The starting design is a 77-residue helical minibinder set against the tRNA(fMet)-specific endonuclease VapC. Every structure and binding effect described here is computed, and none has been measured.

Target sequence: MIYVLDTHVLIWYFIGSKRLKRKLREKIEEVRNAGGRLLVPTIVLAEALAIAEKGKVKFDFQDMYQLIKNESEFEIISFSPEILEEVLHTQIPEIHDRIIVATAKFYKAWILTKDKIIRESGEVEKL

Starting binder: MKSLSERIRELFREFAEDFEPTEDDVEVIKLALEVGAKTFEEAYRVLKEYFKERGVEDNLARYLILLGVFKELLKQQ

Modelled complex:
């Protein structure tokens, strides 16, 4: 059970937002309870930091980051040259989403996202 | 003059949009202050142990809110 979180799913999960659909929240909890793997790409963390610094969504990025580091089911995934090779073969228009999808493809993971472009791309398994 | 409990509830609502504070939220912050927690690790341990002892499943969103409340109260000491 390997799942990649996109930026909005990560933030909504950690702030308890109703914007996170119940089935996505329940899947995250199911993975955590079963000792599965929740992958957090570093590009997702960078985007979350930018969102926190702009102040439109109120949360403490450093505390969220420390929670992620303290929970074993979360794995922080660097943007590596190997993932970049996968990006070259991933057809998603926006580069940040493309890196996220490529990370999921590299790990043979499902993606947790509400983004219609990602979901309709056929590039990766989705929930 | 607001009680500590009222201050905790107010701060909780400032950090949480879709959550209401419970009595457990108030009591766990009080406990963290009473045991002298100072760091993220110390506070987080108090939170996890408190809710685990009461059979409450981990709620990382609640923990993020409570950590914010705790840190704000420490600034006020």

The binder leans on the target mainly through helices 3 and 4. On helix 4, L60 nestles among target Y13, F14, R32, E71 and F74, while L64 meets target F14, D63, M64 and L67. On helix 3, F40 and Y44 also rest against target L67. Salt bridges accompany these contacts, and helix 1 and the following loop reach target G16, K18 and K58.

## Round 1: Positions 14, 15 and 60

What happens with E to L at position 14, F to L at position 15 and L to Q at position 60?

Prediction: Computed binding goes down. Both helix 1 positions let go of target K58, and binder D18 loses target K18. Q60 still meets target Y13, F14 and R32, but no longer E71 or F74. A polar amide may suit this largely aromatic patch poorly, though the helix 1 losses could also matter.

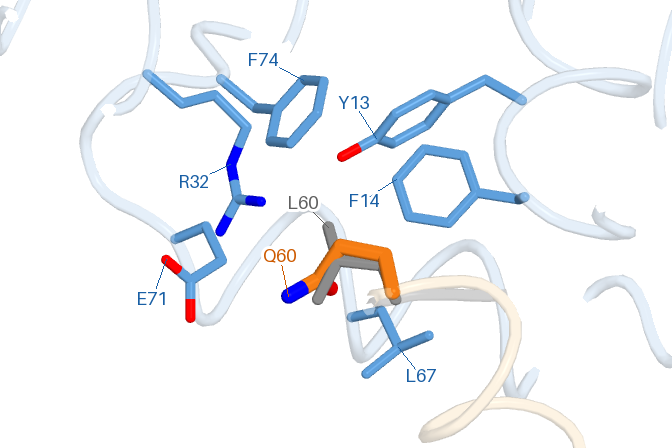
L to Q at position 60, with the old side chain in gray, the new in orange, and target residues including Y13, F14 and F74 in blue. The close-ups each come from a single predicted structure, whose polar contacts are dashed; only those that persist from model to model count as bonds in the text.

## Round 2: Positions 18, 48 and 61

How does the design respond to D to N at position 18, K to D at position 48 and A to P at position 61?

Prediction: Computed binding holds about level, and the starting design remains the parent, the design on which the next replacements are made. N18 stays against target K18 but moves its hydrogen bond to the backbone of target G16. P61 trades target I15 for F14 and G16. Position 48 gives up its salt bridge to target E71, so that bridge seems dispensable, or its loss is offset.

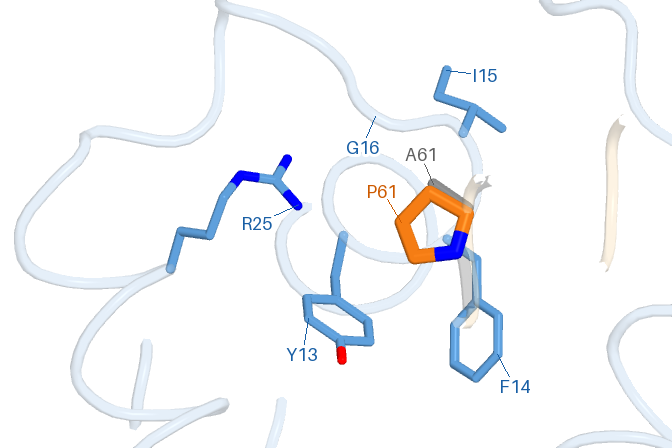
A to P at position 61, with target F14, I15 and G16.

## Round 3: Positions 18, 64 and 68

What would you expect from D to E at position 18, L to A at position 64 and G to E at position 68?

Prediction: A large predicted loss follows. The binder cannot be placed reliably, so there are no new contacts to read. Alanine would remove much of the bulk that L64 lays against target F14, M64 and L67, and E68 would bring negative charge near target D63. Either could contribute.

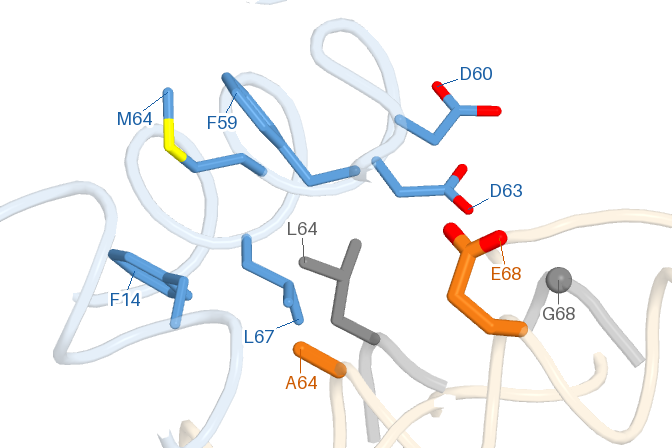
L to A at position 64 and G to E at position 68, with target F14, D63, M64 and L67.

## Round 4: Positions 48 and 60

Which way does binding move with K to R at position 48 and L to N at position 60?

Prediction: The pair is predicted to diminish binding. N60 forms hydrogen bonds to target Y13 and E71, but its packing shrinks to Y13 and F14. R48 makes no lasting contact, and binder Y44 and D58 lose their polar links to target E71 and R32. The new hydrogen bonds apparently cannot repay those losses.

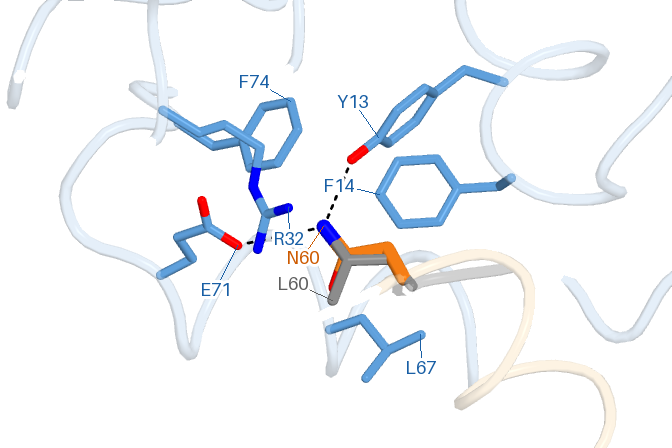
L to N at position 60, with target Y13, F14 and E71.

## Round 5: Positions 60 and 67

What comes of two hydrophobic replacements, L to V at position 60 and L to M at position 67?

Prediction: Computed binding drops sharply. The shorter V60 reaches target Y13 and F14 but misses R32, E71 and F74. Binder M67 leaves target L67 and only grazes D63. Hydrophobic character alone seems insufficient on helix 4, where length and branching probably count too.

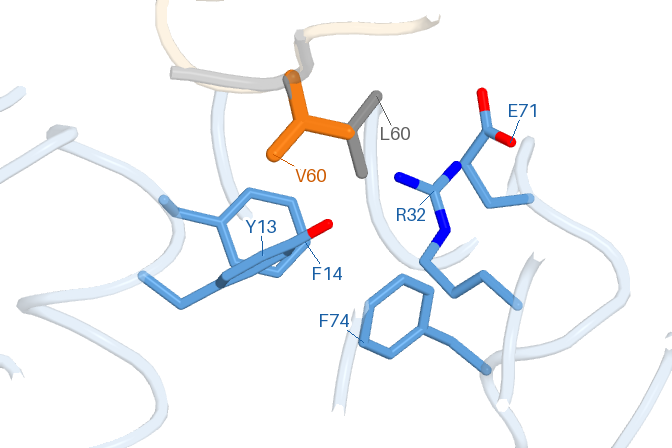
L to V at position 60, with target Y13, F14, R32, E71 and F74.

## Round 6: Positions 14, 44 and 64

Where do E to W at position 14, Y to S at position 44 and L to Y at position 64 take the design?

Prediction: They bring a large predicted loss. Y64 keeps the leucine's partners, adds target I15 and hydrogen bonds to the backbone of target D60. However, S44 loses target L67, N70 and E71, and W14 loses K58. Removing the ring at position 44 is a plausible cause, although tyrosine may also crowd position 64.

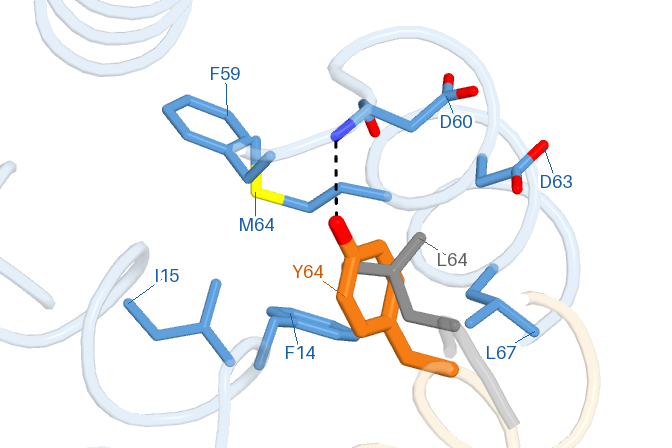
L to Y at position 64, with target F14, I15, D60 and M64.

## Round 7: Positions 19, 48 and 58

What follows from F to R at position 19, K to D at position 48 and D to A at position 58?

Prediction: Binding is predicted to diminish. R19 leaves target G16, the salt bridges to target E71 and R32 disappear, and binder D18 loses its hydrogen bond. Since D48 is tolerated in round 2, suspicion falls more on the two loop replacements, or on losing both bridges together.

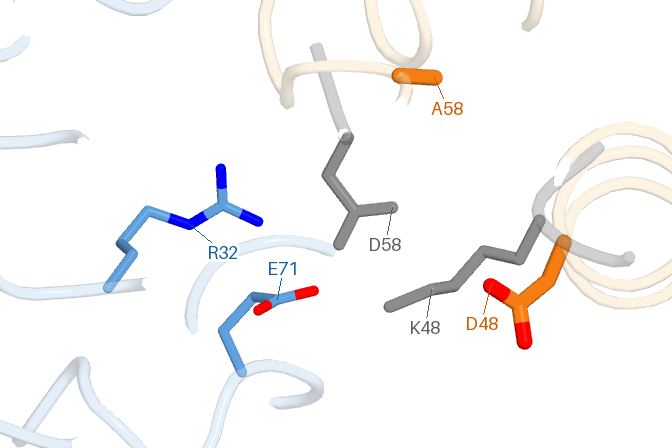
D to A at position 58 and K to D at position 48, with target R32 and E71.

## Round 8: Positions 19, 29 and 75

How about F to M at position 19, I to M at position 29 and K to A at position 75?

Prediction: Computed binding goes up, and this design becomes the parent. M19 merely brushes target G16, where phenylalanine had rested, and positions 29 and 75 have no stable target partner before or after. The contacts do not explain the gain.

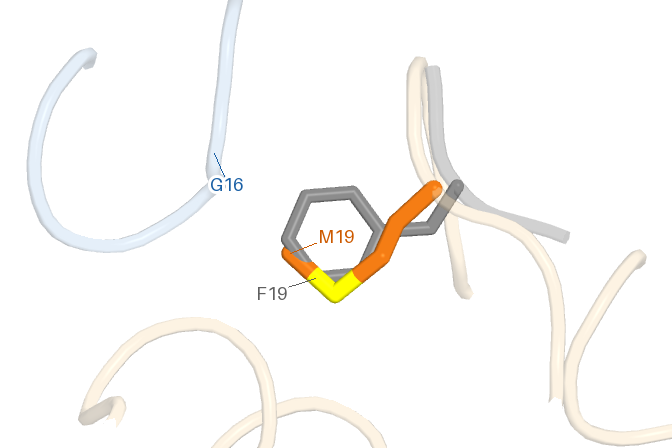
F to M at position 19, with target G16.

## Round 9: Positions 57 and 64

What do E to M at position 57 and L to Q at position 64 do to this parent?

Prediction: They are predicted to diminish binding greatly. Q64 hydrogen bonds to the backbone of target D60 and M64, but stops packing against target D63 and L67. M57, like the glutamate before it, only skims the target. The likelier culprit is a polar group at position 64, amid mostly hydrophobic neighbours.

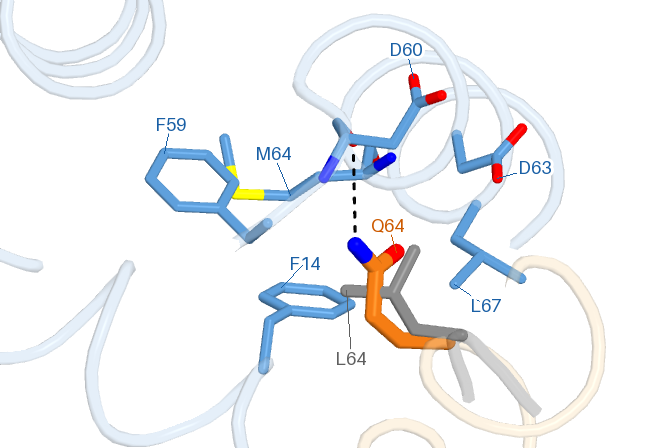
L to Q at position 64, with target F14, D60, M64 and L67.

## Round 10: Positions 17, 18 and 58

How do three loop replacements fare: E to R at position 17, D to E at position 18 and D to H at position 58?

Prediction: The result is a predicted loss. R17 settles against target I15, and E18 preserves the contacts with target K18. H58, however, exchanges the salt bridge to target R32 for a backbone hydrogen bond. Together with round 7, this suggests that negative charge at position 58 is useful.

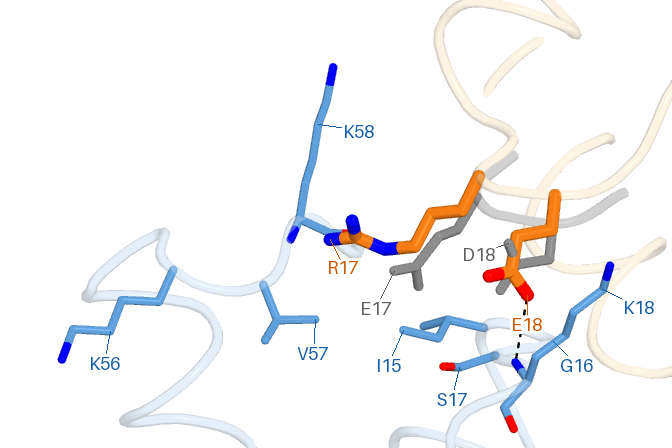
D to E at position 18 and E to R at position 17, with target I15, S17 and K18.

## Round 11: Positions 18 and 40

What is the effect of D to A at position 18 and F to Y at position 40?

Prediction: Computed binding falls steeply. A18 still touches target K18 but has no side-chain oxygen to bond with its backbone. Y40 keeps target D63 and Q66, while its packing against target L67 gives way to a hydrogen bond with that residue's backbone. Either change could be costly.

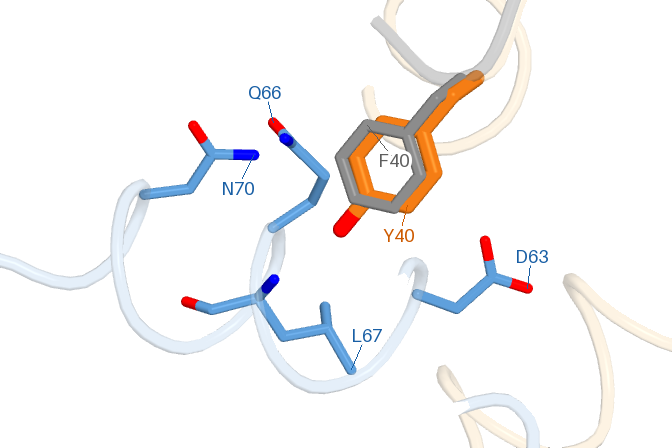
F to Y at position 40, with target D63, Q66 and L67.

## Round 12: Positions 41, 60 and 61

What happens given E to Y at position 41, L to Q at position 60 and A to E at position 61?

Prediction: The predicted loss is large, and no dependable bound arrangement emerges. In the parent, E41 and A61 touch the target only lightly, whereas L60 is well surrounded. Placing an amide and a charge side by side near target Y13 and F14 may disrupt that patch.

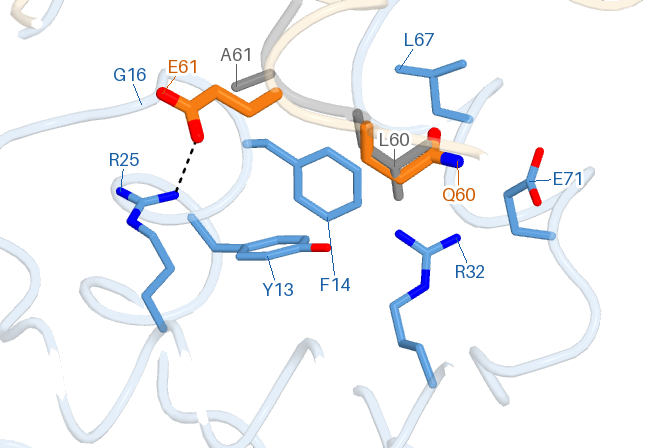
L to Q at position 60 and A to E at position 61, with target Y13, F14 and R32.

## Round 13: Positions 9 and 70

What would you guess for R to K at position 9 and F to H at position 70?

Prediction: The pair is predicted to boost binding, and both replacements pass into the new parent. Neither position, on helices 1 and 4 respectively, holds a lasting contact with the target in either design. An effect on the binder's own fold is conceivable, but the interface offers no explanation.

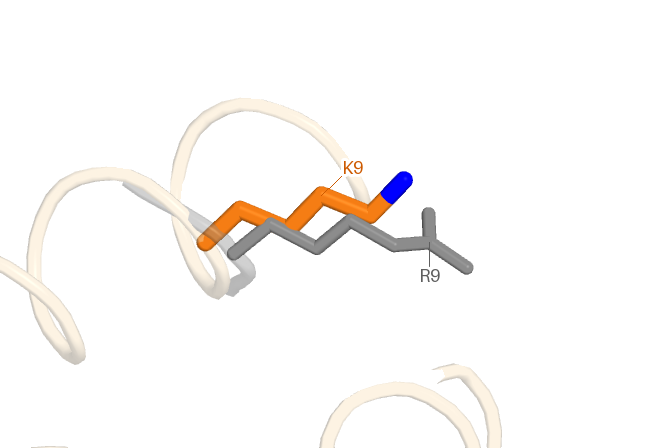
R to K at position 9, with no target residue near enough to draw.

## Round 14: Positions 56 and 67

How does the parent take V to E at position 56 and L to Q at position 67?

Prediction: Computed binding goes down. Binder Q67 loses the hydrophobic contact with target L67 and just brushes D63. E56 finds no steady partner, although its neighbour E57 gains a hydrogen bond to target N33. The lost packing may matter, but so may the new charge in the loop.

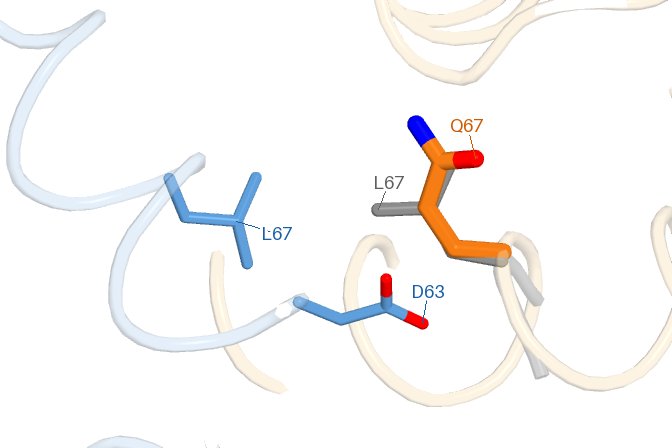
L to Q at binder position 67, with target D63 and L67.

## Round 15: Positions 40 and 63

Where do F to L at position 40 and Y to K at position 63 lead?

Prediction: They lead to a large predicted loss. L40 retains target D63 and Q66 but misses target L67, which binder K63 now meets. The whole binder shifts, and its K48 parts from target E71. Leucine may be too small to stand in for the ring, though K63 could share the blame.

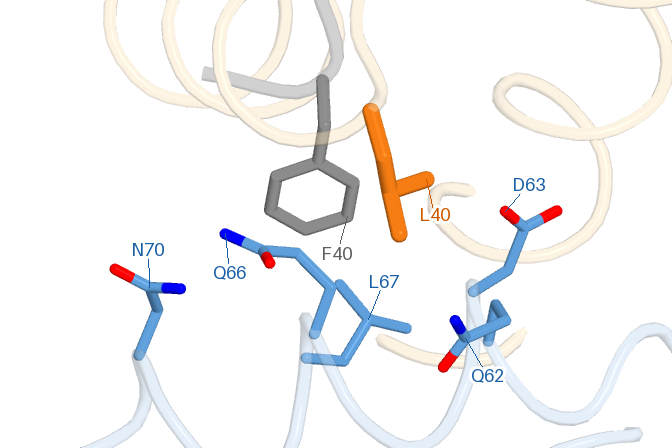
F to L at position 40, with target Q62, D63, Q66 and L67.

## Round 16: Positions 18 and 40

What if F to L at position 40 comes with D to G at position 18?

Prediction: Computed binding again goes far down. G18 loses its hold on target K18, and L40 once more falls short of target L67. Every replacement tried at position 40 loses that packing and accompanies a large predicted loss, which implicates the phenylalanine even though it is never changed alone.

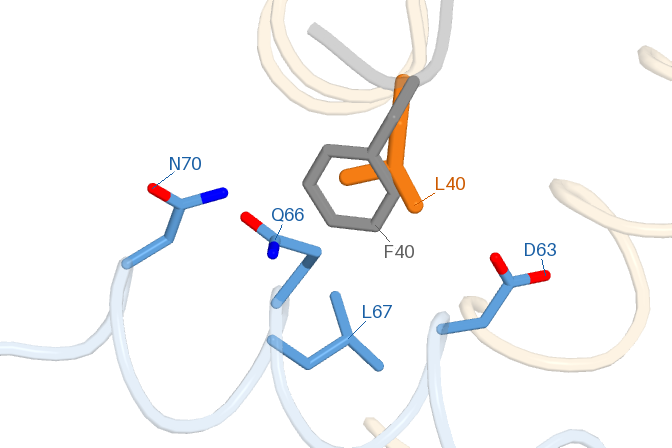
F to L at position 40, with target D63, Q66, L67 and N70.

## Round 17: Positions 15, 43 and 50

What results from F to Y at position 15, A to L at position 43 and Y to F at position 50?

Prediction: A predicted gain makes this the parent. None of the new side chains engages the target steadily. Elsewhere, binder Y44 adds a hydrogen bond to the backbone of target N70, and binder Y63 settles onto target L67. Meanwhile binder F40 leaves target D63, and binder K48 nears the like-charged target R32. The replacements may adjust how helix 3 sits, but none can be credited individually.

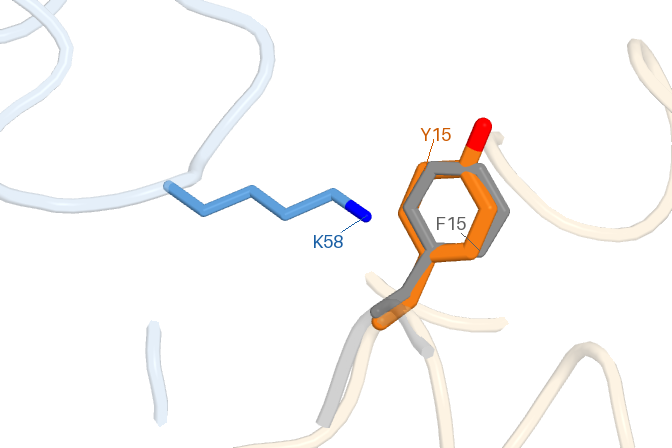
F to Y at position 15, with target K58.

## Round 18: Positions 35, 67 and 76

How do V to I at position 35, L to Q at position 67 and Q to E at position 76 turn out?

Prediction: Computed binding is essentially unchanged, so the parent stays. Binder Q67 again loses target L67, while I35 and E76 make no stable contact. Binder F40, E41 and A61 pick up target D63, N70 and I15 respectively, which may compensate. Leucine at binder position 67 therefore looks replaceable in some settings.

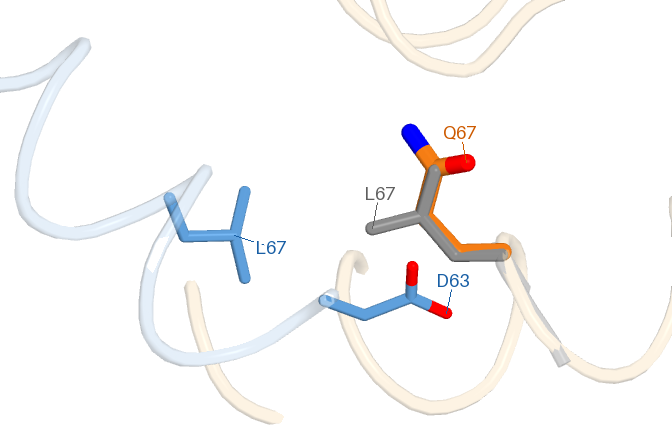
L to Q at binder position 67, beside target D63 and L67.

## What this target wants

The best design is the one from round 17, which also carries the replacements of rounds 8 and 13. Its predicted binding is far better than that of the starting design, and its interface is modelled with confidence.

Final binder: MKSLSERIKELFREYAEDMEPTEDDVEVMKLALEVGAKTFEELYRVLKEFFKERGVEDNLARYLILLGVHKELLAQQ

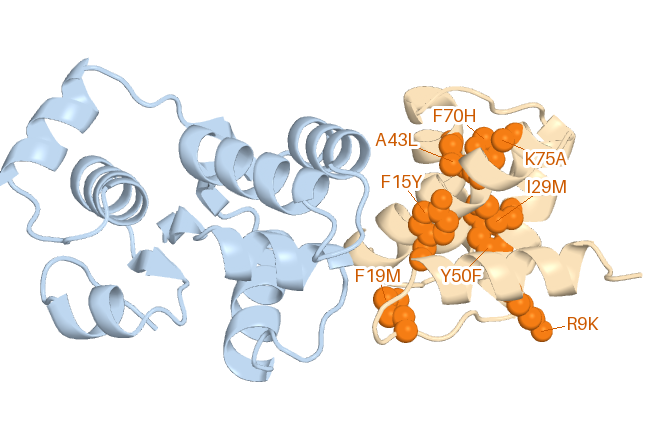
The final complex, with the target in pale blue, the binder in pale orange and side chains that differ from the start as orange spheres.

The predictions favor a closely fitted hydrophobic center. On helix 4, that means leucine at position 60 against target Y13, F14 and F74, and leucine at 64 against target F14, M64 and L67. On helix 3, it means phenylalanine at 40 and tyrosine at 44, both against target L67, with the tyrosine also hydrogen bonding to target N70 and E71. Binder Y63 and L67 add supporting packing.

Around this center, the predictions favor an acidic residue at 58 facing target R32 and a hydrogen-bonding side chain at 18 beside target K18. Further salt bridges join binder E17 to target R19, binder K71 to target D60 and D63, and binder K48 to target E71, though the last appears negotiable.

They argue against smaller or polar residues at 60 and 64, against tyrosine or leucine at 40, and against removing the ring at 44, with the caution that each of these comes alongside other replacements. All the predicted gains come from leaving the central side chains intact and changing positions at the edge of the interface or away from it.